The target was a DUF1735 domain-containing protein from Bacteroidaceae.

Target sequence: MKNFKVITYIILMIAFSFSFSSCEKHDDIHYHSDCDIISIMVRANSPEDGTTYDGVISENGNITFELPAKVKLSELYITANLPVAAFAYPSLTGAKDLSTPFKLTIVAGDGTQKEYTLIAKHPNN

Starting nanobody (VHH), numbered sequentially along the chain: QVQLVESGGGLVQVGGSLRLSCVVSGSVSKPLLMGWYRQAPGKRREMVADILIGAPPYYAGSVKGRFTISRDNAKKTSYLQMNNVKPEDTGVYYCRLRSGGDYWGQGTQVTVSS

Computed backbone of the complex, before any changes:
């Protein structure tokens, strides 16, 4: 009888511990260190343009956009899919000039940073 | 709970100046970025100026040379000095804080009149 009560108490304590450890969500954005751009694209005519051009992300942090010759490289609209809590610096809102390489910093929720270089070019130029 | 409160908005004549302030209340462990955005009627909210910790300020092309962002970390305050204002500067100005989270103020109206 005495050992049965102790065993029951131990089982409940073990089950309680498993319940606390099995479904922990990491909603604390201060622990997010991921700065890797998931995907990135540009639009040429407006931020609502249905035509998008995907960026090719290299392991060295270069992102290349190949754009038709008629597309003006000085007025592009960038959209990036970023990890949770991450953000772009400078802000990607508004038109961007990619006629020269554009430096983009991705800042994670914990403040970790990763720099990218955005390079837009015309084929055979 | 983190709250951002803008002040200093109002009516200003073309060519005039205003100074906007944004006071951050609550506990903020790592204020990474402070910024100012604006929205005119019928337009999208656009970045005006951002200042990332450890980096120079960044400005939208339309305000560069006329507006200056600064921050006072001791007062938990950011400022937007608006000089030589133009009619296109009319809109609601929002303060933004990135500290891991993304926090916005309720906005302050700026109206540029001729």
């Amino acid at each position: 009888m005495k050992n049965f009560k102790v065993i029951t108490y131990i089982i409940l304590m073990i089950a309680f511990s498993f319940s606390f450890s099995s479904c922990e969500k990491h909603d604390d954005i201060h622990y997010h260190s991921d700065c890797d751009i998931i995907s990135i694209m540009v639009r040429a005519n407006s931020p609502e343009d249905g035509t998008t051009y995907d960026g090719v992300i290299s392991e060295n942090g270069n992102i290349t956009f190949e754009l038709p010759a008629k597309v003006k490289l000085s007025e592009l609209y960038i959209t990036a899919n970023l990890p949770v809590a991450a953000f772009a610096y400078p802000s990607l809102t508004g038109a961007k000039d990619l006629s020269t390489p554009f430096k983009l910093t991705i800042v994670a929720g914990d403040g970790t940073q990763k720099e990218y270089t955005l390079i837009a070019k015309h084929p055979n130029n | 709970q983190v709250q951002l409160v803008e002040s200093g908005g109002g009516l200003v004549q073309v060519g005039g100046s205003l100074r906007l302030s944004c006071v951050v209340s609550g506990s903020v462990s790592k204020p990474l970025l402070m910024g100012w955005y604006r929205q005119a009627p019928g337009k999208r909210r656009e970045m005006v100026a951002d200042i990332l910790i450890g980096a120079p300020p960044y400005y939208a092309g339309s305000v560069k040379g006329r507006f200056t962002i600064s921050r006072d970390n001791a007062k938990k305050t950011s400022y937007l000095q608006m000089n030589n204002v133009k009619p296109e500067d009319t809109g609601v100005y929002y303060c933004r804080l990135r500290s891991g989270g993304d926090y916005w103020g309720q906005g302050t109206q700026v109206t540029v009149s001729s």

All structures and changes in binding described here were predicted by computation, not measured.

## Variant 1: positions 33 and 58

Leu33→Phe + Tyr58→Ile gave a large predicted loss of affinity relative to the starting design. In the binder, Leu33 of CDR1 had rested against target Phe87 and Tyr89, and Tyr58 of CDR2 against target Tyr89 and Pro90. The variant could not be placed reliably on the target. Both substitutions reshaped side chains around the same aromatic ring, so either could have spoiled the fit.

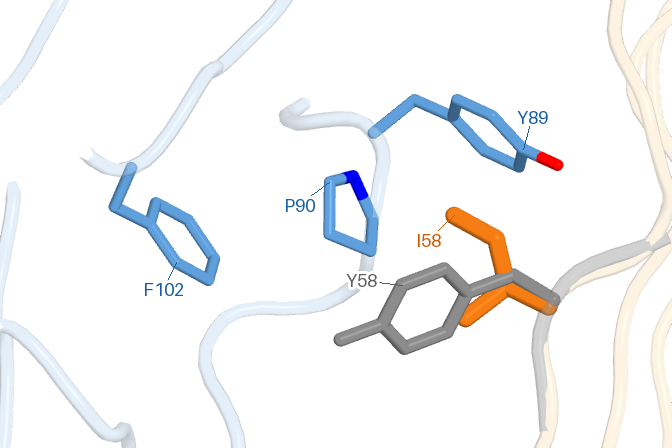
Tyr58→Ile, laid onto the earlier pose, with the old side chain gray, the new one orange, and target Tyr89, Pro90 and Phe102 blue. Here and below, any dashes link polar atoms that lie close in one sampled model; some don't hold up in repeat predictions, and the text doesn't count them.

## Variant 2: positions 50 and 58

Asp50→Trp + Tyr58→Glu was expected to reduce affinity sharply. Both original CDR2 residues had touched target Tyr89, and no dependable binding arrangement emerged after their replacement. Tryptophan may have been too bulky for the aspartate's place, while glutamate brought a charge to largely nonpolar packing.

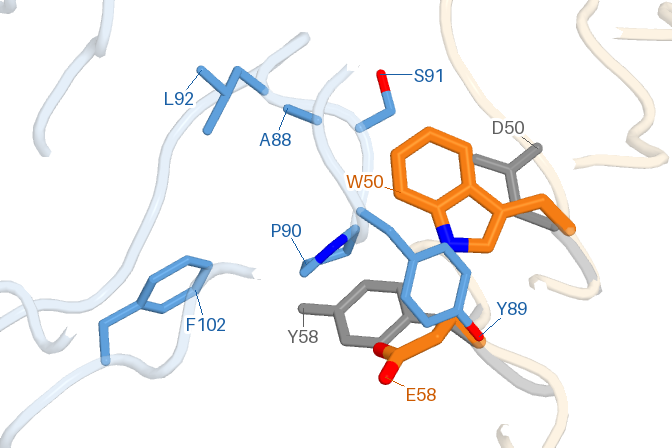
Asp50→Trp + Tyr58→Glu, laid onto the earlier pose beside target Tyr89, Pro90 and Ser91.

## Variant 3: positions 27 and 53

Ser27→Pro + Ile53→Arg produced a predicted gain and became the best design so far. Neither position 27 in CDR1 nor position 53 in CDR2 made a lasting contact with the target before or after, so the contacts did not explain the result. Proline can stiffen a loop and arginine suits an exposed surface, but neither effect was demonstrated.

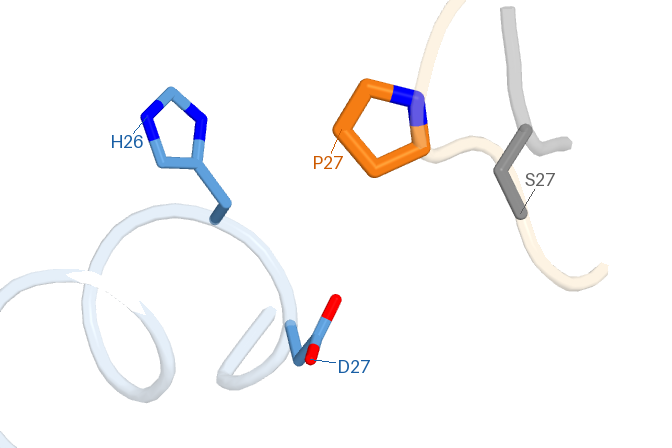
Ser27→Pro, shown with target His26 and Asp27.

## Variant 4: positions 98 and 99

A large predicted loss followed Arg98→Leu + Ser99→Thr in CDR3. Arg98 had lain against target Phe87, Ser99 had grazed target Ile29, and the variant's placement was uncertain. Arginine's long chain and flat charged group can cover an aromatic face in a way leucine cannot, although threonine's added branch may also have disturbed the loop.

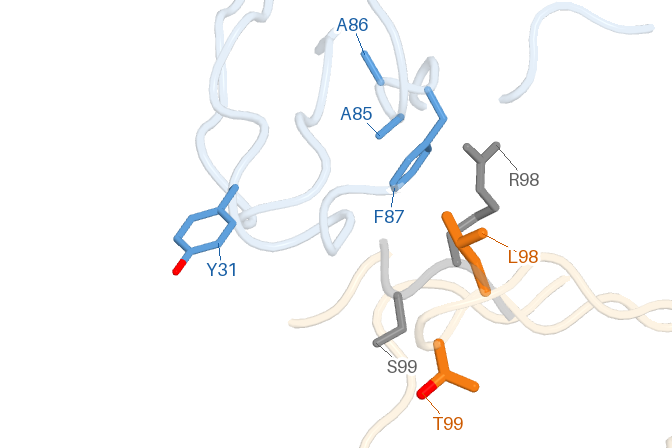
Arg98→Leu + Ser99→Thr, with target Tyr31, Ala85, Ala86 and Phe87.

## Variant 5: positions 55 and 100

Ala55→Gly + Gly100→Leu left predicted affinity essentially unchanged and was not retained. Position 55 in CDR2 had no stable contact in either form. In CDR3, Leu100 settled against target His32 and Gly109, where glycine had only skimmed the surface, and framework Arg44 gained a salt bridge with target Glu48. Added contacts thus did not guarantee a better design.

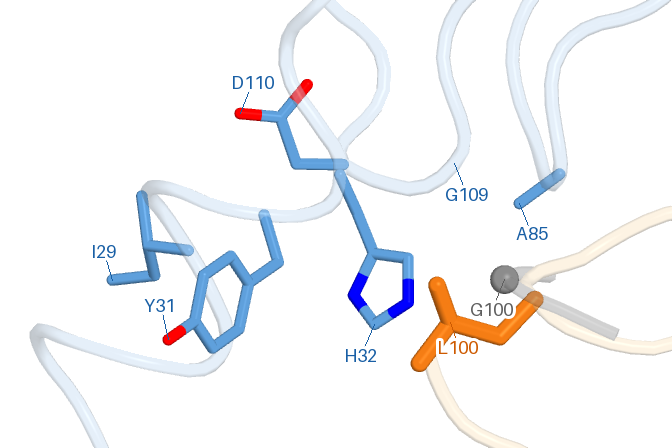
Gly100→Leu, with target Ile29, His32, Ala85 and Gly109.

## Variant 6: positions 32 and 57

Leu32→Trp + Pro57→Met was expected to reduce affinity greatly. Leu32 in CDR1 had fitted against target Phe87 and Gly111, whereas Pro57 in CDR2 had only brushed target Tyr89. No convincing complex was obtained. The large indole ring may have crowded the surface near target Phe87, or removing proline may have loosened CDR2.

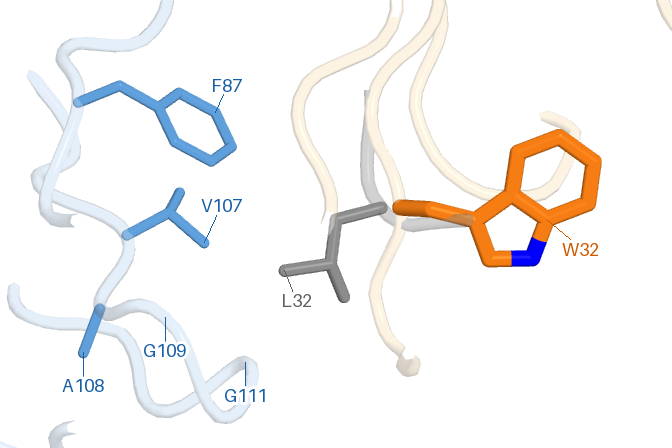
Leu32→Trp, overlaid on the earlier pose with target Phe87, Val107 and Gly111.

## Variant 7: positions 29 and 32

Ser29→Leu + Leu32→Val, both in CDR1, was expected to enhance affinity and became the best design so far. Position 29 still made no persistent contact. The shorter Val32 stayed against target Gly111 but no longer reached target Phe87.

Elsewhere, a backbone hydrogen bond to target Tyr89 was lost at binder Tyr58 and gained at binder Leu52, and the backbones of binder Gly100 and target Gly109 became hydrogen bonded. A smaller residue at 32 may have let the loops settle differently, although its effect was not separated from that of Leu29.

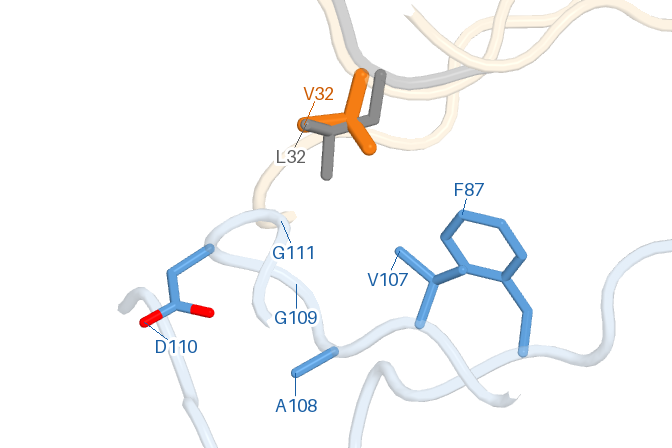
Leu32→Val, with target Phe87, Gly109 and Gly111.

## Variant 8: positions 29 and 51

Leu29→Pro + Ile51→Tyr brought a large predicted loss. Leu29 had made no regular contact and Ile51 in CDR2 had only grazed target Tyr89, yet the variant had no trustworthy placement. The contacts offered little explanation. Proline's backbone restriction or tyrosine's bulk might have distorted the binder itself.

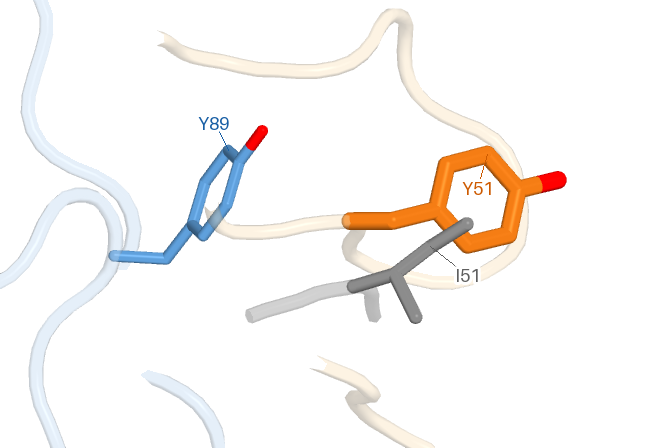
Ile51→Tyr, shown with target Tyr89.

## Variant 9: positions 58 and 99

With Tyr58→Arg + Ser99→Tyr, the predicted loss was again large. Tyr58 had leaned on target Tyr89 and Pro90, while Ser99 had lightly touched target Ile29, Tyr31 and Gly109. The new interface was too uncertain to interpret. Tyrosine may have overfilled the serine's space, and replacing the aromatic ring at 58 may have added a cost.

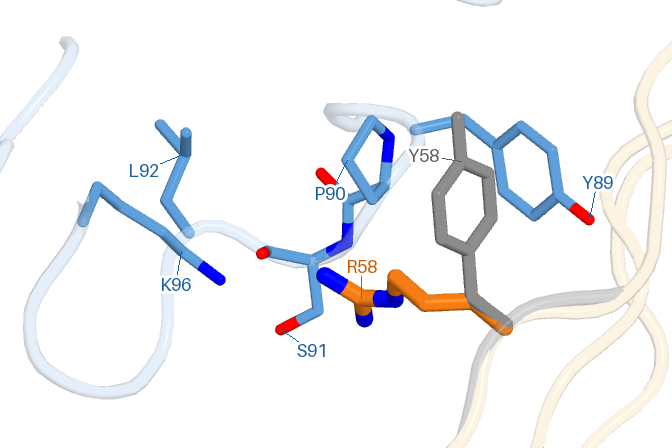
Tyr58→Arg, laid onto the earlier pose near target Tyr89, Pro90 and Lys96.

## Variant 10: positions 50 and 51

Asp50→Asn + Ile51→Thr was expected to reduce affinity steeply. Asp50 had sat against target Tyr89, with Ile51 at the edge of contact, and the variant found no reliable orientation. Asparagine preserved roughly the size of aspartate but removed its charge, while threonine was smaller and more polar than isoleucine. Either modest change could have unsettled this part of CDR2.

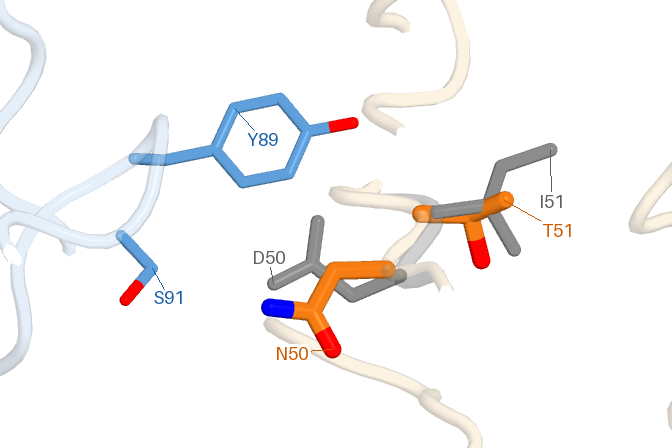
Asp50→Asn + Ile51→Thr, overlaid on the earlier pose with target Tyr89 and Ser91.

## Variant 11: positions 33 and 103

Leu33→Ile + Tyr103→Arg led to a large predicted loss. Leu33 had spanned target Phe87 and Tyr89, whereas Tyr103 in CDR3 had merely brushed target Ile29. How the variant would sit was unresolved. Isoleucine branches closer to the backbone than leucine, so it may have fitted the two rings poorly despite being similarly hydrophobic, though Arg103 could also have contributed.

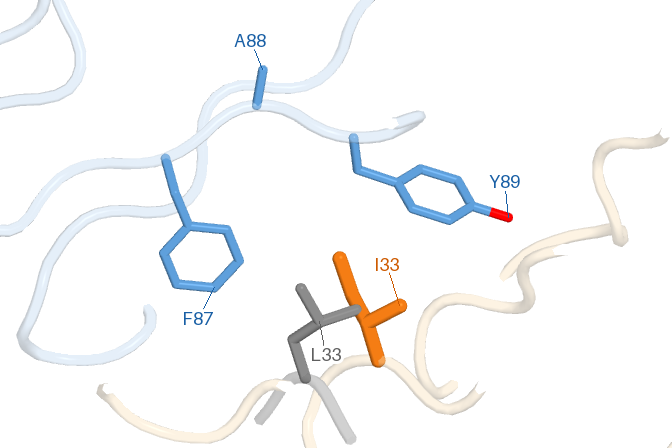
Leu33→Ile, with target Phe87, Ala88 and Tyr89.

## Variant 12: positions 27 and 32

Pro27→Ser + Val32→Leu, which restored two starting residues, was expected to reduce affinity. Pro27 had by then come to rest against target Asp27, a contact that serine did not keep. Leu32 reached target Phe87 again as well as Gly111, but binder Leu52 lost its backbone hydrogen bond to target Tyr89. The result supported keeping Pro27 and Val32 without showing which mattered more.

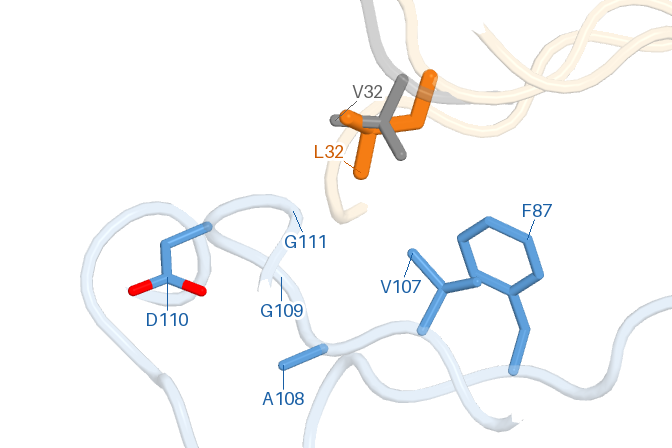
Val32→Leu, with target Phe87, Val107 and Gly111.

## Variant 13: positions 58 and 103

Tyr58→Leu + Tyr103→Arg gave a predicted loss. Leu58 preserved the packing against target Tyr89 and Pro90, while Arg103 made no consistent contact. The binder shifted, with Leu52 touching target Gln113 and Arg53 forming a backbone hydrogen bond to it. In exchange, Leu52 lost its contact with target Phe87 and its backbone hydrogen bond to target Tyr89, and Gly100 lost its bond to target Gly109.

Because Arg103 accompanied a smaller loss here, Leu33→Ile became the likelier cause of the severe result in variant 11.

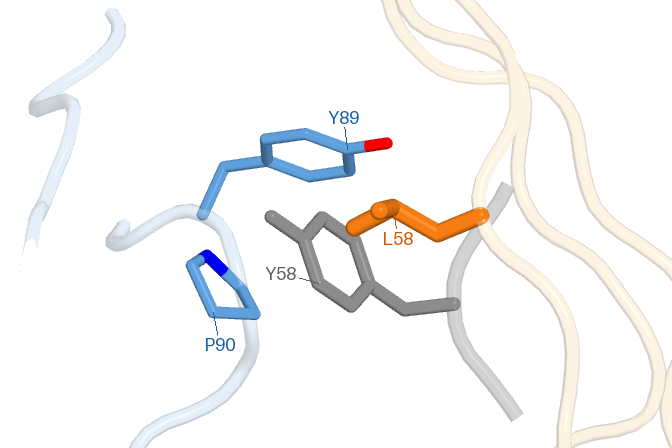
Tyr58→Leu, beside target Tyr89 and Pro90.

## Variant 14: positions 50 and 52

A large predicted loss came with Asp50→Val + Leu52→Ile. Asp50 had contacted target Tyr89, and Leu52 had nestled among target Phe87, Tyr89 and Val107, with a backbone hydrogen bond to that tyrosine. No credible bound arrangement remained. Both replacements branch next to the backbone and may have fitted poorly against the target's strands, and valine also removed a polar group.

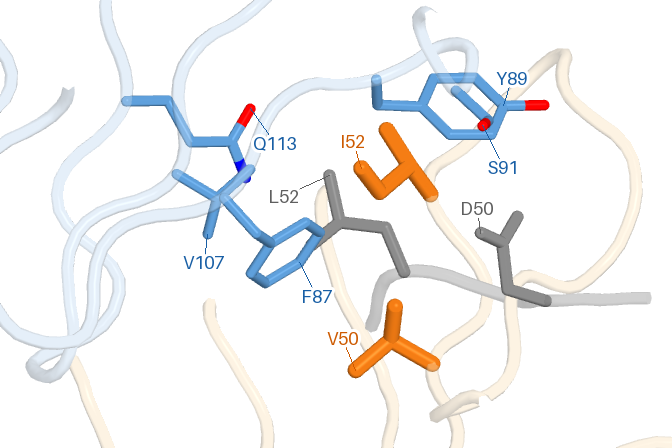
Asp50→Val + Leu52→Ile, with target Phe87, Tyr89 and Val107.

## Variant 15: positions 52 and 56

Leu52→Ile + Pro56→Val in CDR2 was expected to reduce affinity greatly. Val56 retained the backbone hydrogen bond to target Tyr89. Ile52 still touched that tyrosine but lost its own backbone hydrogen bond to it, and exchanged target Phe87 and Val107 for Thr105. Together with variant 14, this suggested that leucine's shape mattered at 52, although isoleucine was never tested alone.

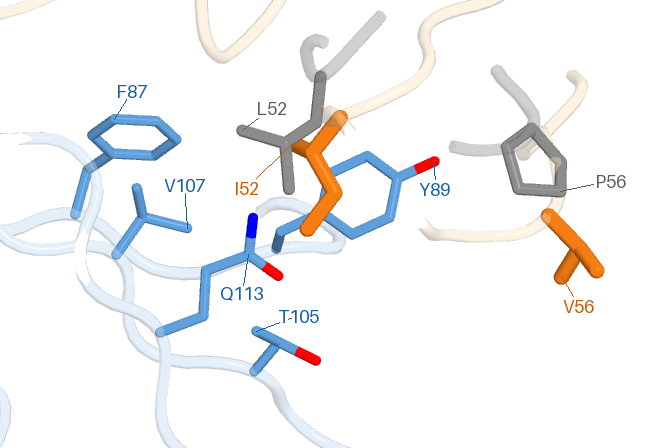
Leu52→Ile + Pro56→Val, with target Phe87, Tyr89, Thr105 and Val107.

## Variant 16: positions 58 and 100

Tyr58→Arg + Gly100→Val resulted in a predicted loss. Arg58 lay against target Tyr89 and Pro90 and hydrogen bonded to the tyrosine. Val100 touched target His32 and Gly109 but lacked glycine's backbone bond to the latter. As the binder shifted, Asp50 gained a hydrogen bond to target Tyr89, Leu52 and Pro56 lost their backbone bonds to it, and Leu52 left target Phe87.

The new contacts apparently did not repay those lost. Still, this loss was milder than that of variant 9, which shared Arg58, pointing to Ser99→Tyr as a probable liability there.

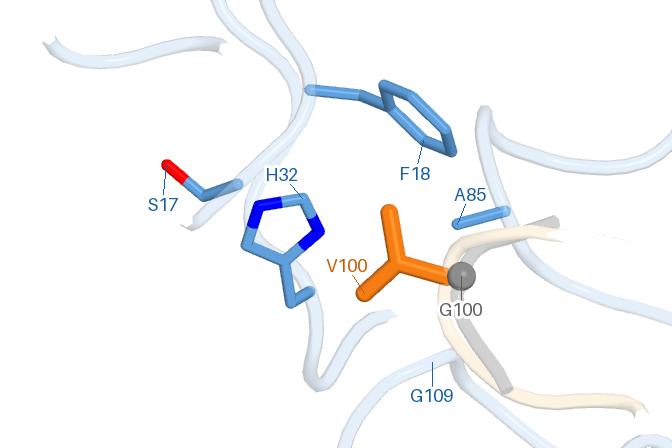
Gly100→Val, with the old binder laid onto the new pose near target His32, Ala85 and Gly109.

## Variant 17: positions 29 and 31

Leu29→Thr + Pro31→Leu in CDR1 was expected to enhance affinity, and both substitutions were kept. Neither original residue had held a steady contact, nor did Leu31, but Thr29 formed a backbone hydrogen bond to target Tyr31. Binder Lys30 gained both packing and a backbone hydrogen bond with the same tyrosine, and binder Val28 met target Ile29.

Meanwhile, Leu52 lost contact with target Phe87, and both Leu52 and Pro56 lost their backbone bonds to target Tyr89. Removing proline, introducing threonine, or both may have let CDR1 lie along the target loop closely enough to outweigh those losses.

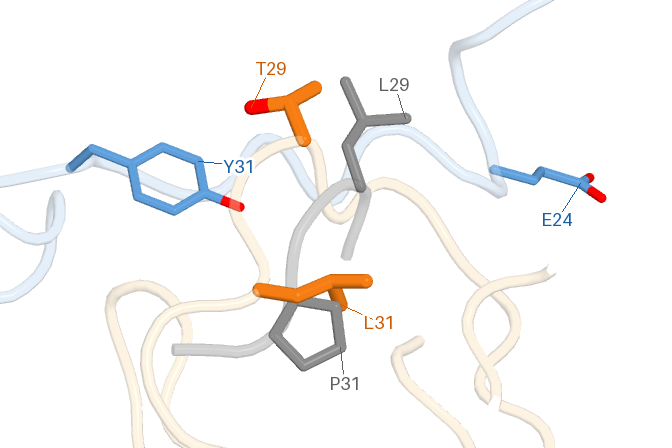
Leu29→Thr + Pro31→Leu, with target Glu24 and Tyr31.

## The best design and what the predictions favored

Variant 17 was the best design overall: QVQLVESGGGLVQVGGSLRLSCVVSGPVTKLVLMGWYRQAPGKRREMVADILRGAPPYYAGSVKGRFTISRDNAKKTSYLQMNNVKPEDTGVYYCRLRSGGDYWGQGTQVTVSS

It differed from the start by Ser27→Pro + Ser29→Thr + Pro31→Leu + Leu32→Val + Ile53→Arg. Together these gave a large predicted gain in affinity, with moderate confidence in the modelled interface.

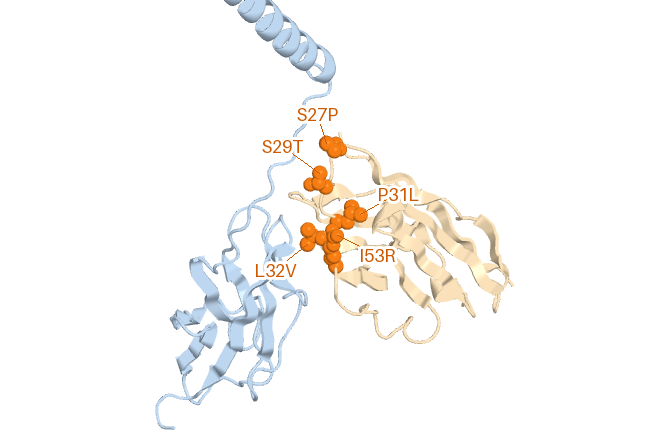
The whole final complex, with the target pale blue, the binder pale orange and the side chains that differ from the start as orange spheres.

The predictions favored preserving a close fit around target Phe87 and Tyr89. Binder Leu33 spanned both rings, Leu52 covered target Tyr89 and Val107, Asp50 hydrogen bonded to target Tyr89, and Arg98 lay against target Phe87. This suggested a need for leucine's shape at 33 and 52, a small acidic side chain at 50 and a long basic one at 98. Tyr58 was also worth keeping, since every variant replacing it fared worse, although it was not among the final contacts.

Beside that patch, the predictions favored small residues and backbone hydrogen bonds. Val32 fitted against target Phe87, Asp110 and Gly111, Ser99 hydrogen bonded to target Tyr31, and Gly100 paired with the backbone of target Gly109. Every gain included a CDR1 substitution, and that loop finished with Pro27 and Val28 joining framework Val2 against target Ile29, while Thr29 and Lys30 engaged target Tyr31.

Because substitutions came in pairs, these preferences remained inferences. Within that limit, the predictions favored adjusting CDR1 along the target loop while avoiding bulky aromatics at binder positions 32, 33, 50, 51 and 99, and isoleucine in place of Leu33 or Leu52.